Side-chain replacements in a minibinder against a Yinghuangia protein

The target was a pyridoxamine 5'-phosphate oxidase family protein from Yinghuangia.

Target sequence: MAELDRAEAMALLGGVEVGRVVFSQAALPAVRPVNFAVLGMDVVFRTRGGSPLARALDGNVVAFEADELDPADRTGWSVVVTGLAEVLGPGAEYDLLEATLPAPWAPGAYDRVVRIRVQLVTGRRIPRAGEDVRQPRLPSAGPASG

Starting binder sequence: GEGELLDRVERARVFAKLRREYMRKATSQDLTSEELDRFEEAADALQAEVLAIPDGTITRAELKAEIRRRFDEALA

This is the structural model for those sequences.
Amino acid sequence: MAELDRAEAMALLGGVEVGRVVFSQAALPAVRPVNFAVLGMDVVFRTRGGSPLARALDGNVVAFEADELDPADRTGWSVVVTGLAEVLGPGAEYDLLEATLPAPWAPGAYDRVVRIRVQLVTGRRIPRAGEDVRQPRLPSAGPASG
Amino acid sequence: GEGELLDRVERARVFAKLRREYMRKATSQDLTSEELDRFEEAADALQAEVLAIPDGTITRAELKAEIRRRFDEALA
Repeated sequence: MAELDRAEAMALLGGVEVGRVVFSQAALPAVRPVNFAVLGMDVVFRTRGGSPLARALDGNVVAFEADELDPADRTGWSVVVTGLAEVLGPGAEYDLLEATLPAPWAPGAYDRVVRIRVQLVTGRRIPRAGEDVRQPRLPSAGPASG
Repeated sequence: GEGELLDRVERARVFAKLRREYMRKATSQDLTSEELDRFEEAADALQAEVLAIPDGTITRAELKAEIRRRFDEALA
């Protein structure tokens, strides 16, 4: 396993459309798969207004995870971000954020957007067989071949 | 269609889809963290420009072409 730096982790996150919000509900860990988008340092996804999920997220610190794993090659990556979630209702900001989201895979009455303002980023890569895994990628210390 | 003049929400939707496509492209290349940061910064700036285009002045085809041109340039 190789550690991803922040830029690589956020770029990988921005290239996929399904992830999991991880949060606390009634003092228990909970996980919900969602269709999402990345906008700068924000993770956004849809929810239903007035739901227990919306109440559990709004104003709270949550985690969000996405990954892309290849079982045949035993390679891939995973990214976890942590930050403050805010639930946004209808309005101009909602309209712009909602437009960025992929079509939801599950039908539903989605009338809110959750925005997670990312503060912490952790990413890991499963390298292909034979790759060197001892050194995280550095901004100026990448492969000499550039 | 491709000749339809777009409002701000429609422009945002076109940009988001292309941004996702290009983020996958960028991560498939062996870019340094600094190069990825520069690409992300360029993408954020382009988003602001796209949202600032007046409603009803750009077609879907024209917008897609300009966004692709700018993203290709940012990855060069």

All structures were generated computationally, and every effect on binding was predicted from them rather than measured.

The first variant combined R8K and R24I in the binder's first helix, and it scored below the starting design, which remained the incumbent. Lysine kept the positive charge at position 8, while isoleucine removed it at position 24. Neither design could be placed reliably on the target, so no contact could account for the loss.

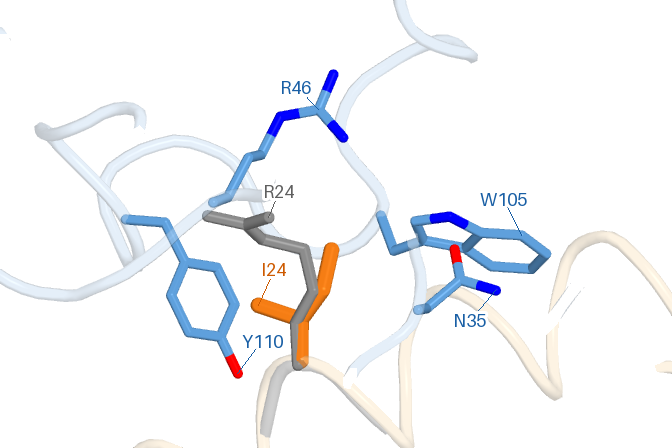
R24I with the old binder laid onto the new pose, showing the old side chain in gray, the new one in orange, and target Asn35, Arg46, Trp105 and Tyr110 in blue. Here and below, any dashes link polar atoms that lie close in one sampled model; the discussion ignores those that don't recur across predictions.

R20Y, also in the first helix, reduced predicted binding. A flexible, positively charged side chain gave way to a neutral aromatic one. The binding geometry was uncertain, but the result suggested that arginine's charge or reach was useful here.

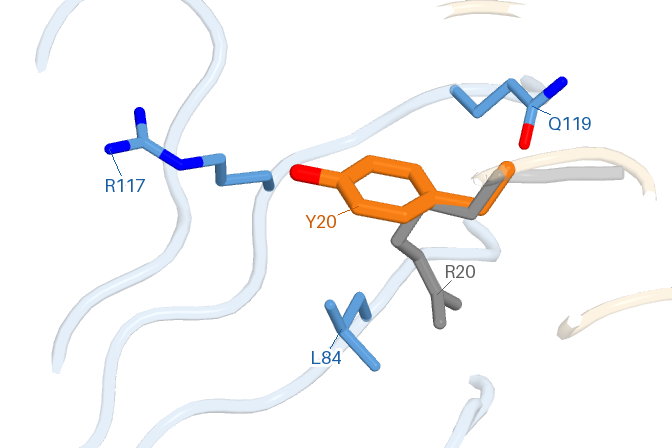
R20Y with target Leu84, Arg117 and Gln119, the old binder laid onto the new pose.

With R19H and T27I together, the modelled interaction got weaker. The first helix lost a long basic side chain and a small hydroxyl-bearing one. There was no dependable pose to interpret, and the two effects could not be separated.

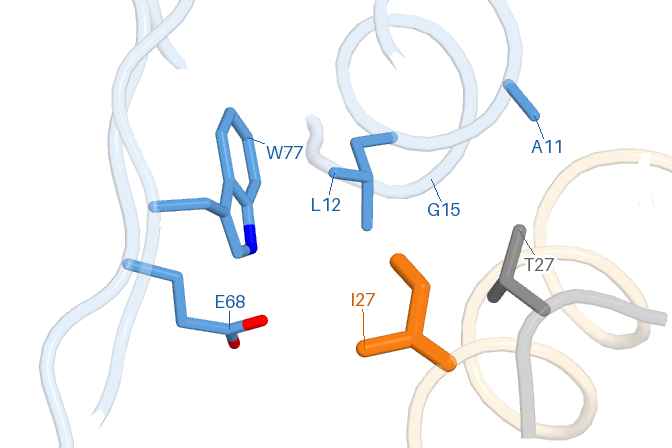
T27I with target Ala11, Leu12, Gly15, Glu68 and Trp77.

Pairing R8Y in the first helix with L51P in the second was predicted to be damaging. Proline lacks the backbone amide hydrogen that a helix relies on, so it may have disturbed the fold. The placement remained unresolved, however, and the tyrosine could also have contributed.

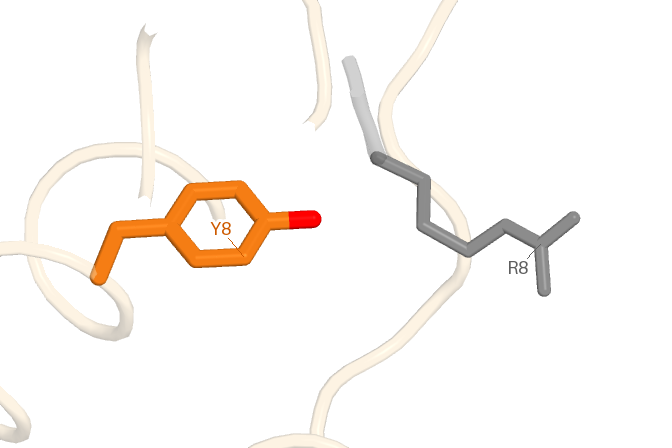
R8Y with the old binder laid onto the new pose and no target residue near enough to draw.

The next variant joined T27I to L31H, in the loop after the first helix, and scored below the incumbent. No trustworthy contacts were available to explain it. Both variants containing T27I had now lost ground, though neither isolated that replacement.

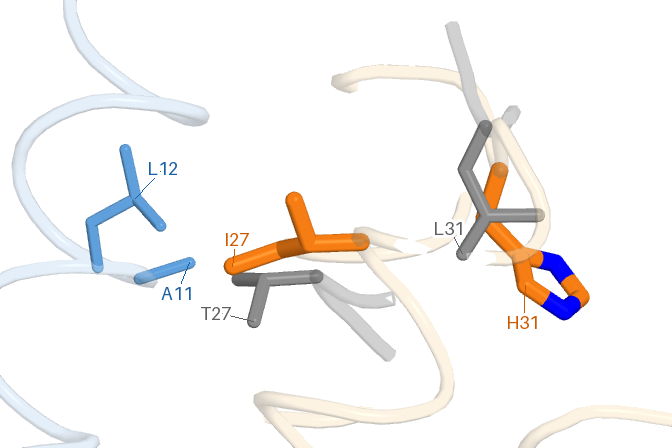
T27I and L31H with target Ala11 and Leu12.

R8A left predicted binding essentially unchanged and was not carried forward. The pose was still uncertain, but trimming this first-helix arginine to a methyl group without penalty suggested that its charge and length contributed little in the starting design.

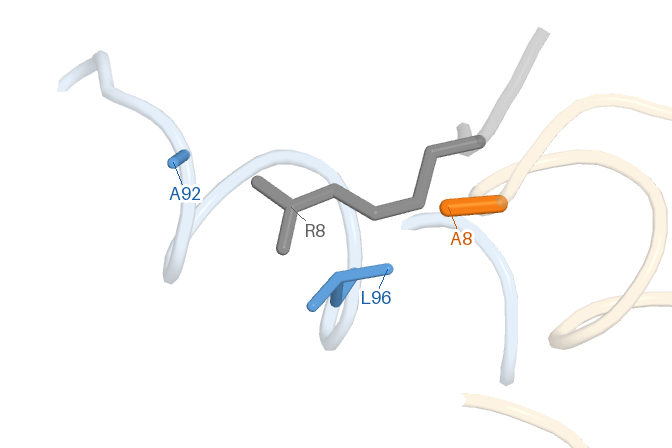
R8A with target Ala92 and Leu96.

A12P was expected to reduce affinity. Alanine favors helices, whereas a proline within the first helix could kink or loosen it. That explanation rested on general chemistry, since neither complex had a well-defined arrangement.

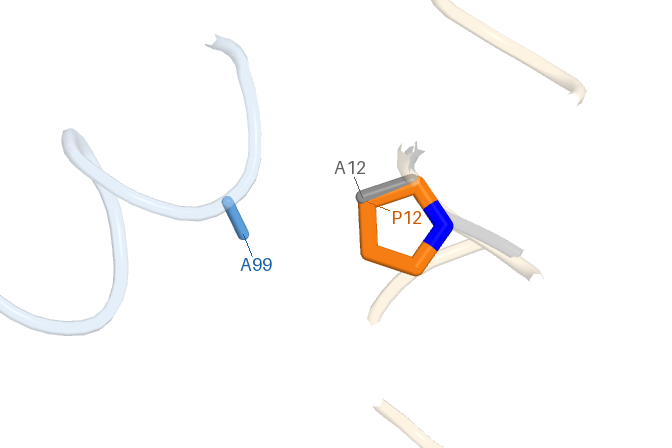
A12P with target Ala99, the old binder laid onto the new pose.

L36F, early in the second helix, made the modelled interaction weaker. The side chain stayed hydrophobic but became larger and flatter. Shape may therefore have mattered, although the uncertain docking could not confirm a poor fit.

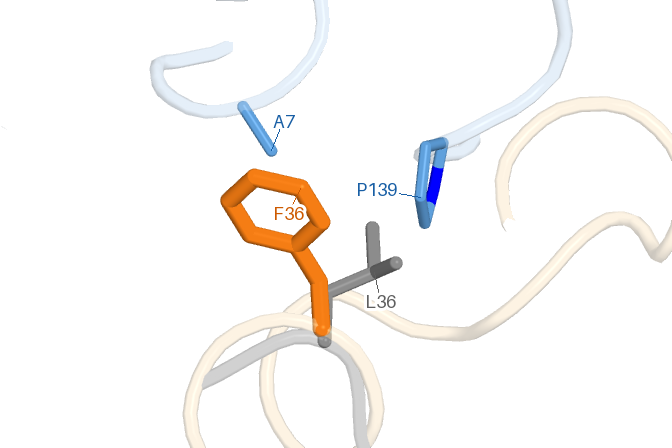
L36F with target Ala7 and Pro139, the old binder laid onto the new pose.

Predicted binding was reduced by T27S, near the end of the first helix. Serine keeps threonine's hydroxyl and lacks its methyl group, so that small nonpolar group may have been useful. No reliable pose supported the inference, and the starting design stayed the incumbent.

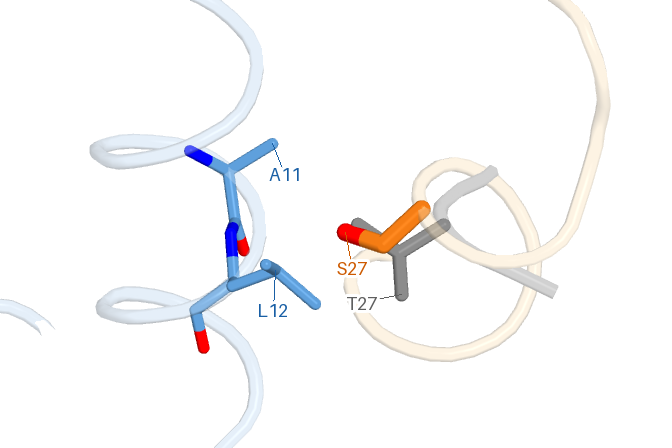
T27S with target Ala11 and Leu12.

E41R, in the second helix, improved predicted binding, and this variant became the incumbent. The binder now had a credible placement on the target, yet its Arg41 made no consistent contact there, so direct contacts did not explain the gain. The charge reversal may have eased repulsion within an acidic stretch of the binder, or between that stretch and acidic target residues farther away.

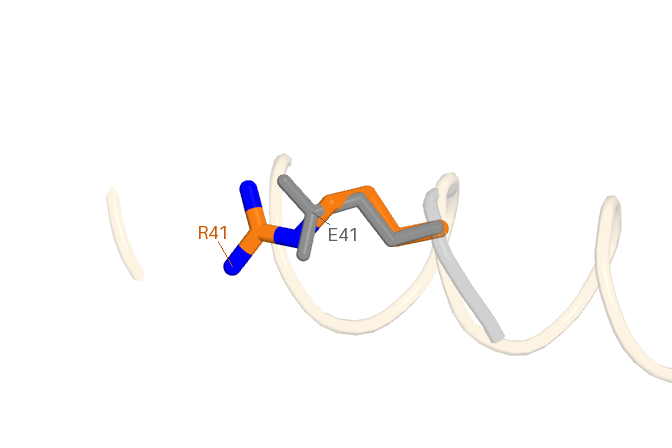
E41R, with no target residue close enough to be drawn.

On this new background, R20E in the first helix and L51V in the second scored far below the incumbent. Binder Arg20 had rested against target Gly15, Glu17 and Pro102, forming a salt bridge with Glu17 and a hydrogen bond to the Thr100 backbone. Binder Leu51 had only grazed target Leu96. After the replacements, the binder could no longer be placed reliably. Putting a negative charge beside target Glu17 was the likelier cause, although L51V was not tested separately.

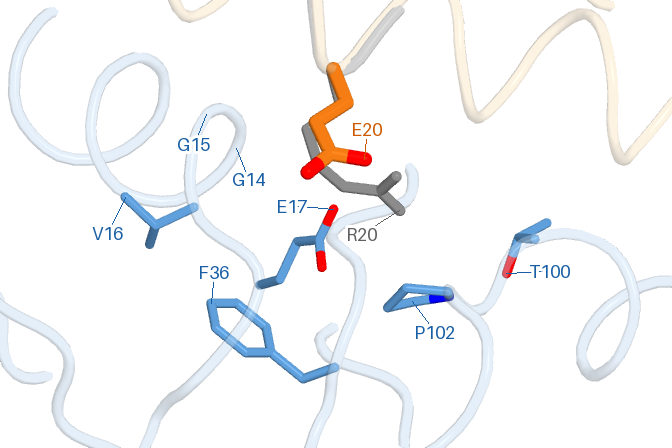
R20E laid onto the earlier design's pose, with target Gly14, Gly15, Val16, Glu17, Phe36, Thr100 and Pro102.

With E40L in the second helix, the modelled interaction got much stronger, and the replacement joined E41R in the incumbent. Binder Glu40 had lain against target Ala11 and hydrogen-bonded to its backbone. Leu40 gave up that bond and covered both Ala7 and Ala11, one turn apart on a target helix. Their methyl groups form a nonpolar patch that probably suited leucine better than a carboxylate, which is costly to remove from water.

Contacts also shifted elsewhere. Binder Val9 came against target Asp95, and binder Arg19 gained a hydrogen bond to the target's Val38 backbone. The salt bridge from binder Arg13 to target Glu98 was lost, as was the bond from binder Arg20 to the target's Thr100 backbone.

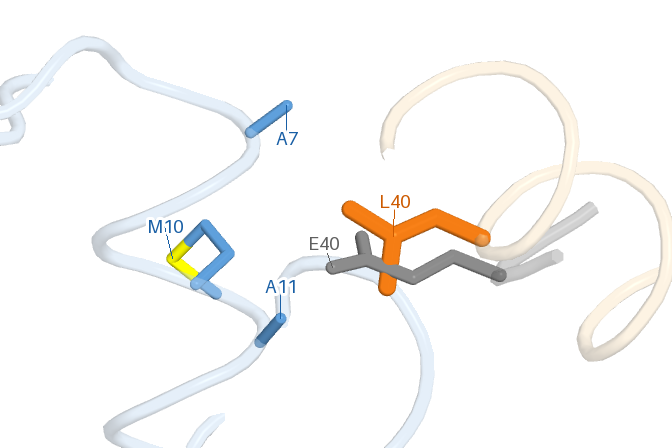
E40L with target Ala7, Met10 and Ala11.

A42F and Q47F, both in the second helix, were together predicted to be advantageous and were carried forward. Binder position 42 had no persistent target contact with either side chain. Binder Gln47 had only brushed target Leu39, whereas Phe47 settled against this strand residue, and binder Arg20 gained a hydrogen bond to the target's Val16 backbone. An aromatic ring covering a leucine offered the simplest explanation, but an indirect contribution from A42F could not be excluded.

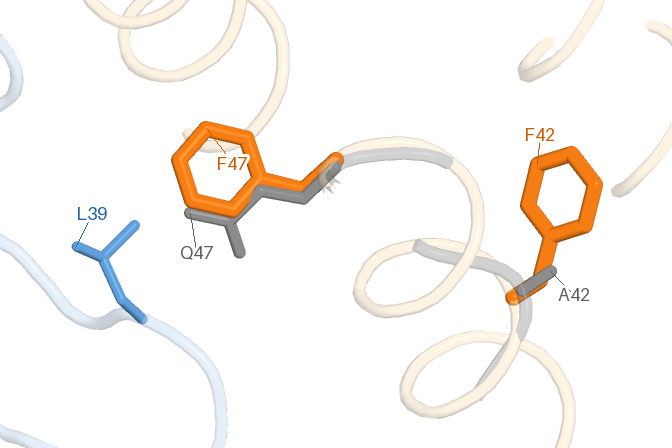
Q47F and A42F with target Leu39.

Combining R8P and A16E in the first helix was expected to reduce affinity greatly. Binder Arg8 had leaned on target Leu96, which Pro8 scarcely reached. Binder Glu16 stayed against target Thr100, as alanine had, and binder Arg19 gained contact with target Gly14, including a backbone hydrogen bond. Proline may have distorted the helix, or glutamate may have brought too much bulk and charge into a snug site. The variant could not distinguish these causes, and the incumbent was kept.

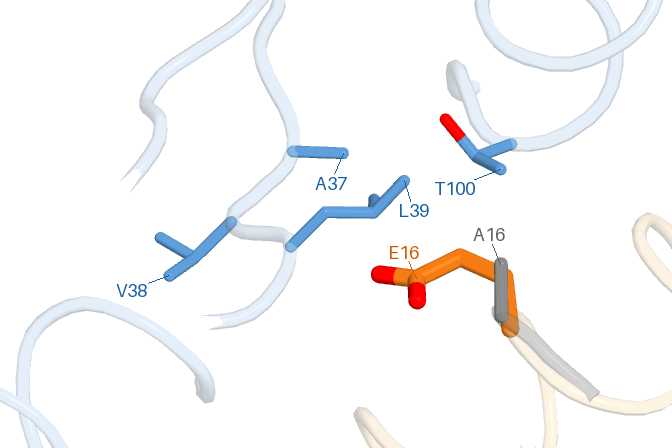
A16E with target Ala37, Val38, Leu39 and Thr100.

R8K alone was predicted to be tolerated, scoring about level with the incumbent, which kept its arginine. Both side chains lay against target Leu96, presumably through their similar aliphatic stems. This pointed toward R24I as the cause of the first variant's loss, though the background had since changed.

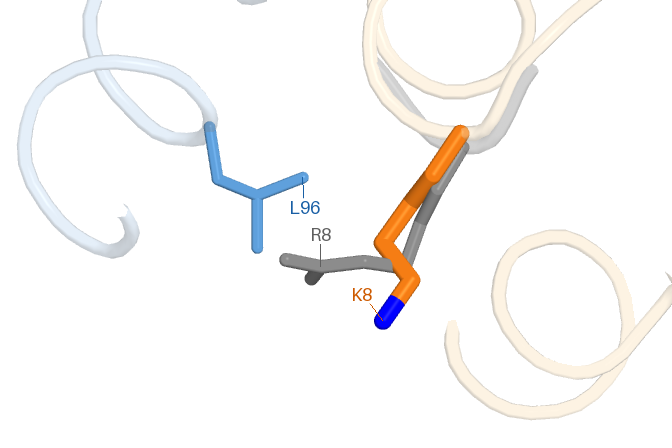
R8K with target Leu96.

After R19N in the first helix, predicted binding was about the same, and the incumbent stood. Binder Arg19 had rested on target Val38 and hydrogen-bonded to its backbone, while the shorter asparagine made only marginal contact. Binder Asp44 gained a hydrogen bond to the target's Gly40 backbone, which may have offset the loss.

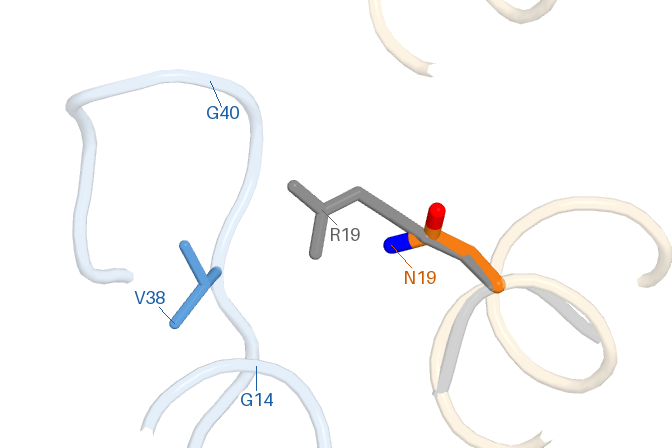
R19N with target Gly14, Val38 and Gly40.

A12L with R20N, both in the first helix, made the modelled interaction far weaker. Binder Ala12 had skimmed target Leu96 and Thr100, and Leu12 made fuller contact with target Leu96 and Ala99. Binder Arg20 had spanned target Gly15, Glu17 and Pro102 while hydrogen-bonding to the backbones of Val16 and Phe36. Asparagine kept only the Gly15 contact and bonded to the target's Gly14 backbone instead. Binder Arg13 regained its salt bridge with target Glu98, and binder Val9 left target Asp95. Loss of arginine's reach and charge would fit every variant tried at position 20, although the larger Leu12 may also have shifted the helix.

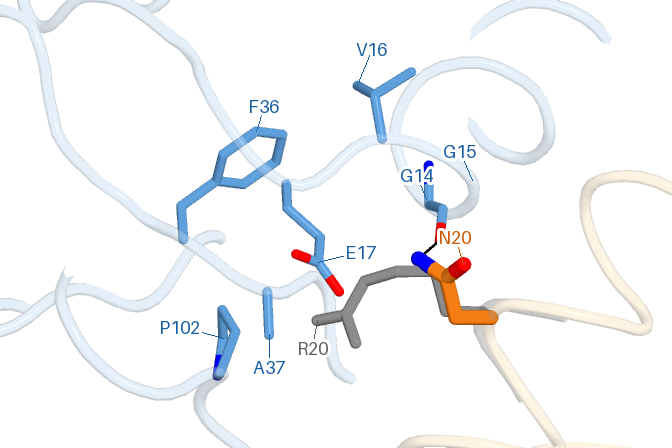
R20N with target Gly14, Gly15, Val16, Glu17, Phe36, Ala37 and Pro102.

D37E and A48D, in the second helix, left the modelled interaction about as strong as before and were not retained. Either acid at binder position 37 made only glancing contact with target Ala7, and position 48 had no stable partner before or after. Both sites seemed peripheral.

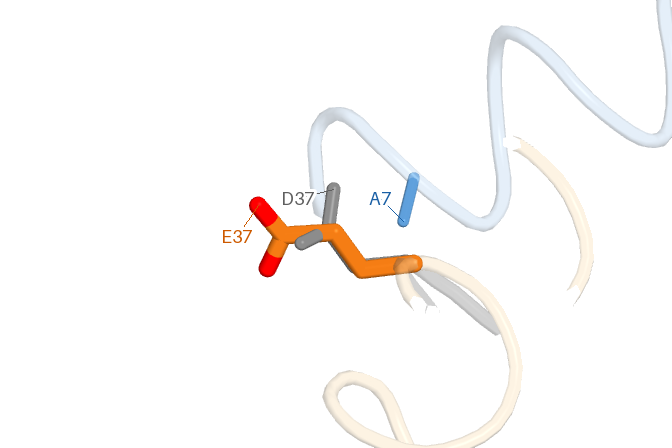
D37E with target Ala7.

The best design overall carried E40L, E41R, A42F and Q47F. It scored far above the starting design, and its interface was predicted with confidence.

Final binder sequence: GEGELLDRVERARVFAKLRREYMRKATSQDLTSEELDRFLRFADALFAEVLAIPDGTITRAELKAEIRRRFDEALA

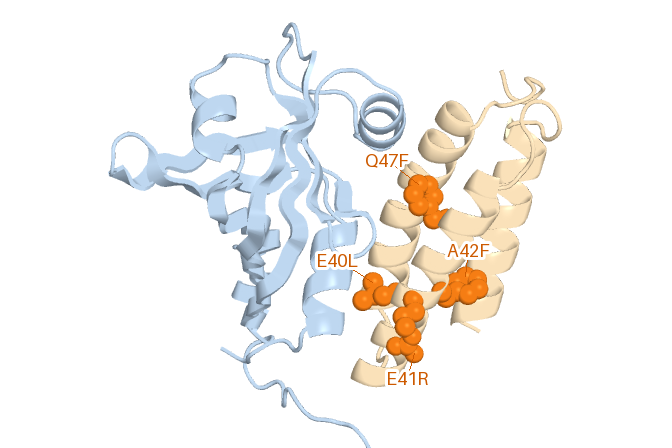
The whole final complex, with the target in pale blue, the binder in pale orange and the side chains that differ from the start as orange spheres.

Against this target, the predictions favored long basic side chains on the binder's first helix and hydrophobic ones on its second. Binder Arg20 had the strongest support, reaching the backbones of target Val16 and Phe36, and every variant that replaced it lost ground. Binder Arg24 bonded to the target's Gly15 backbone and formed a salt bridge with target Glu68. Leucine at position 40, over target Ala7 and Ala11, gave the clearest single gain. Phenylalanine at 47 suited target Leu39, though it was tested only alongside A42F, and arginine was preferred to glutamate at 41 despite lacking a lasting contact.

Around these positions, the favored design kept a small Ala16 against target Thr100, Met23 and Thr27 around target Ala11, Leu36 against target Glu8, Leu51 against target Leu96, and a Ser33 hydrogen bond to target Asp5. There was room for lysine at binder position 8, asparagine at 19 and acids at 37 and 48. The predictions argued against proline within the helices, serine at 27, phenylalanine at 36, a return to glutamate at 40 or 41 and, most consistently, giving up the arginine at position 20.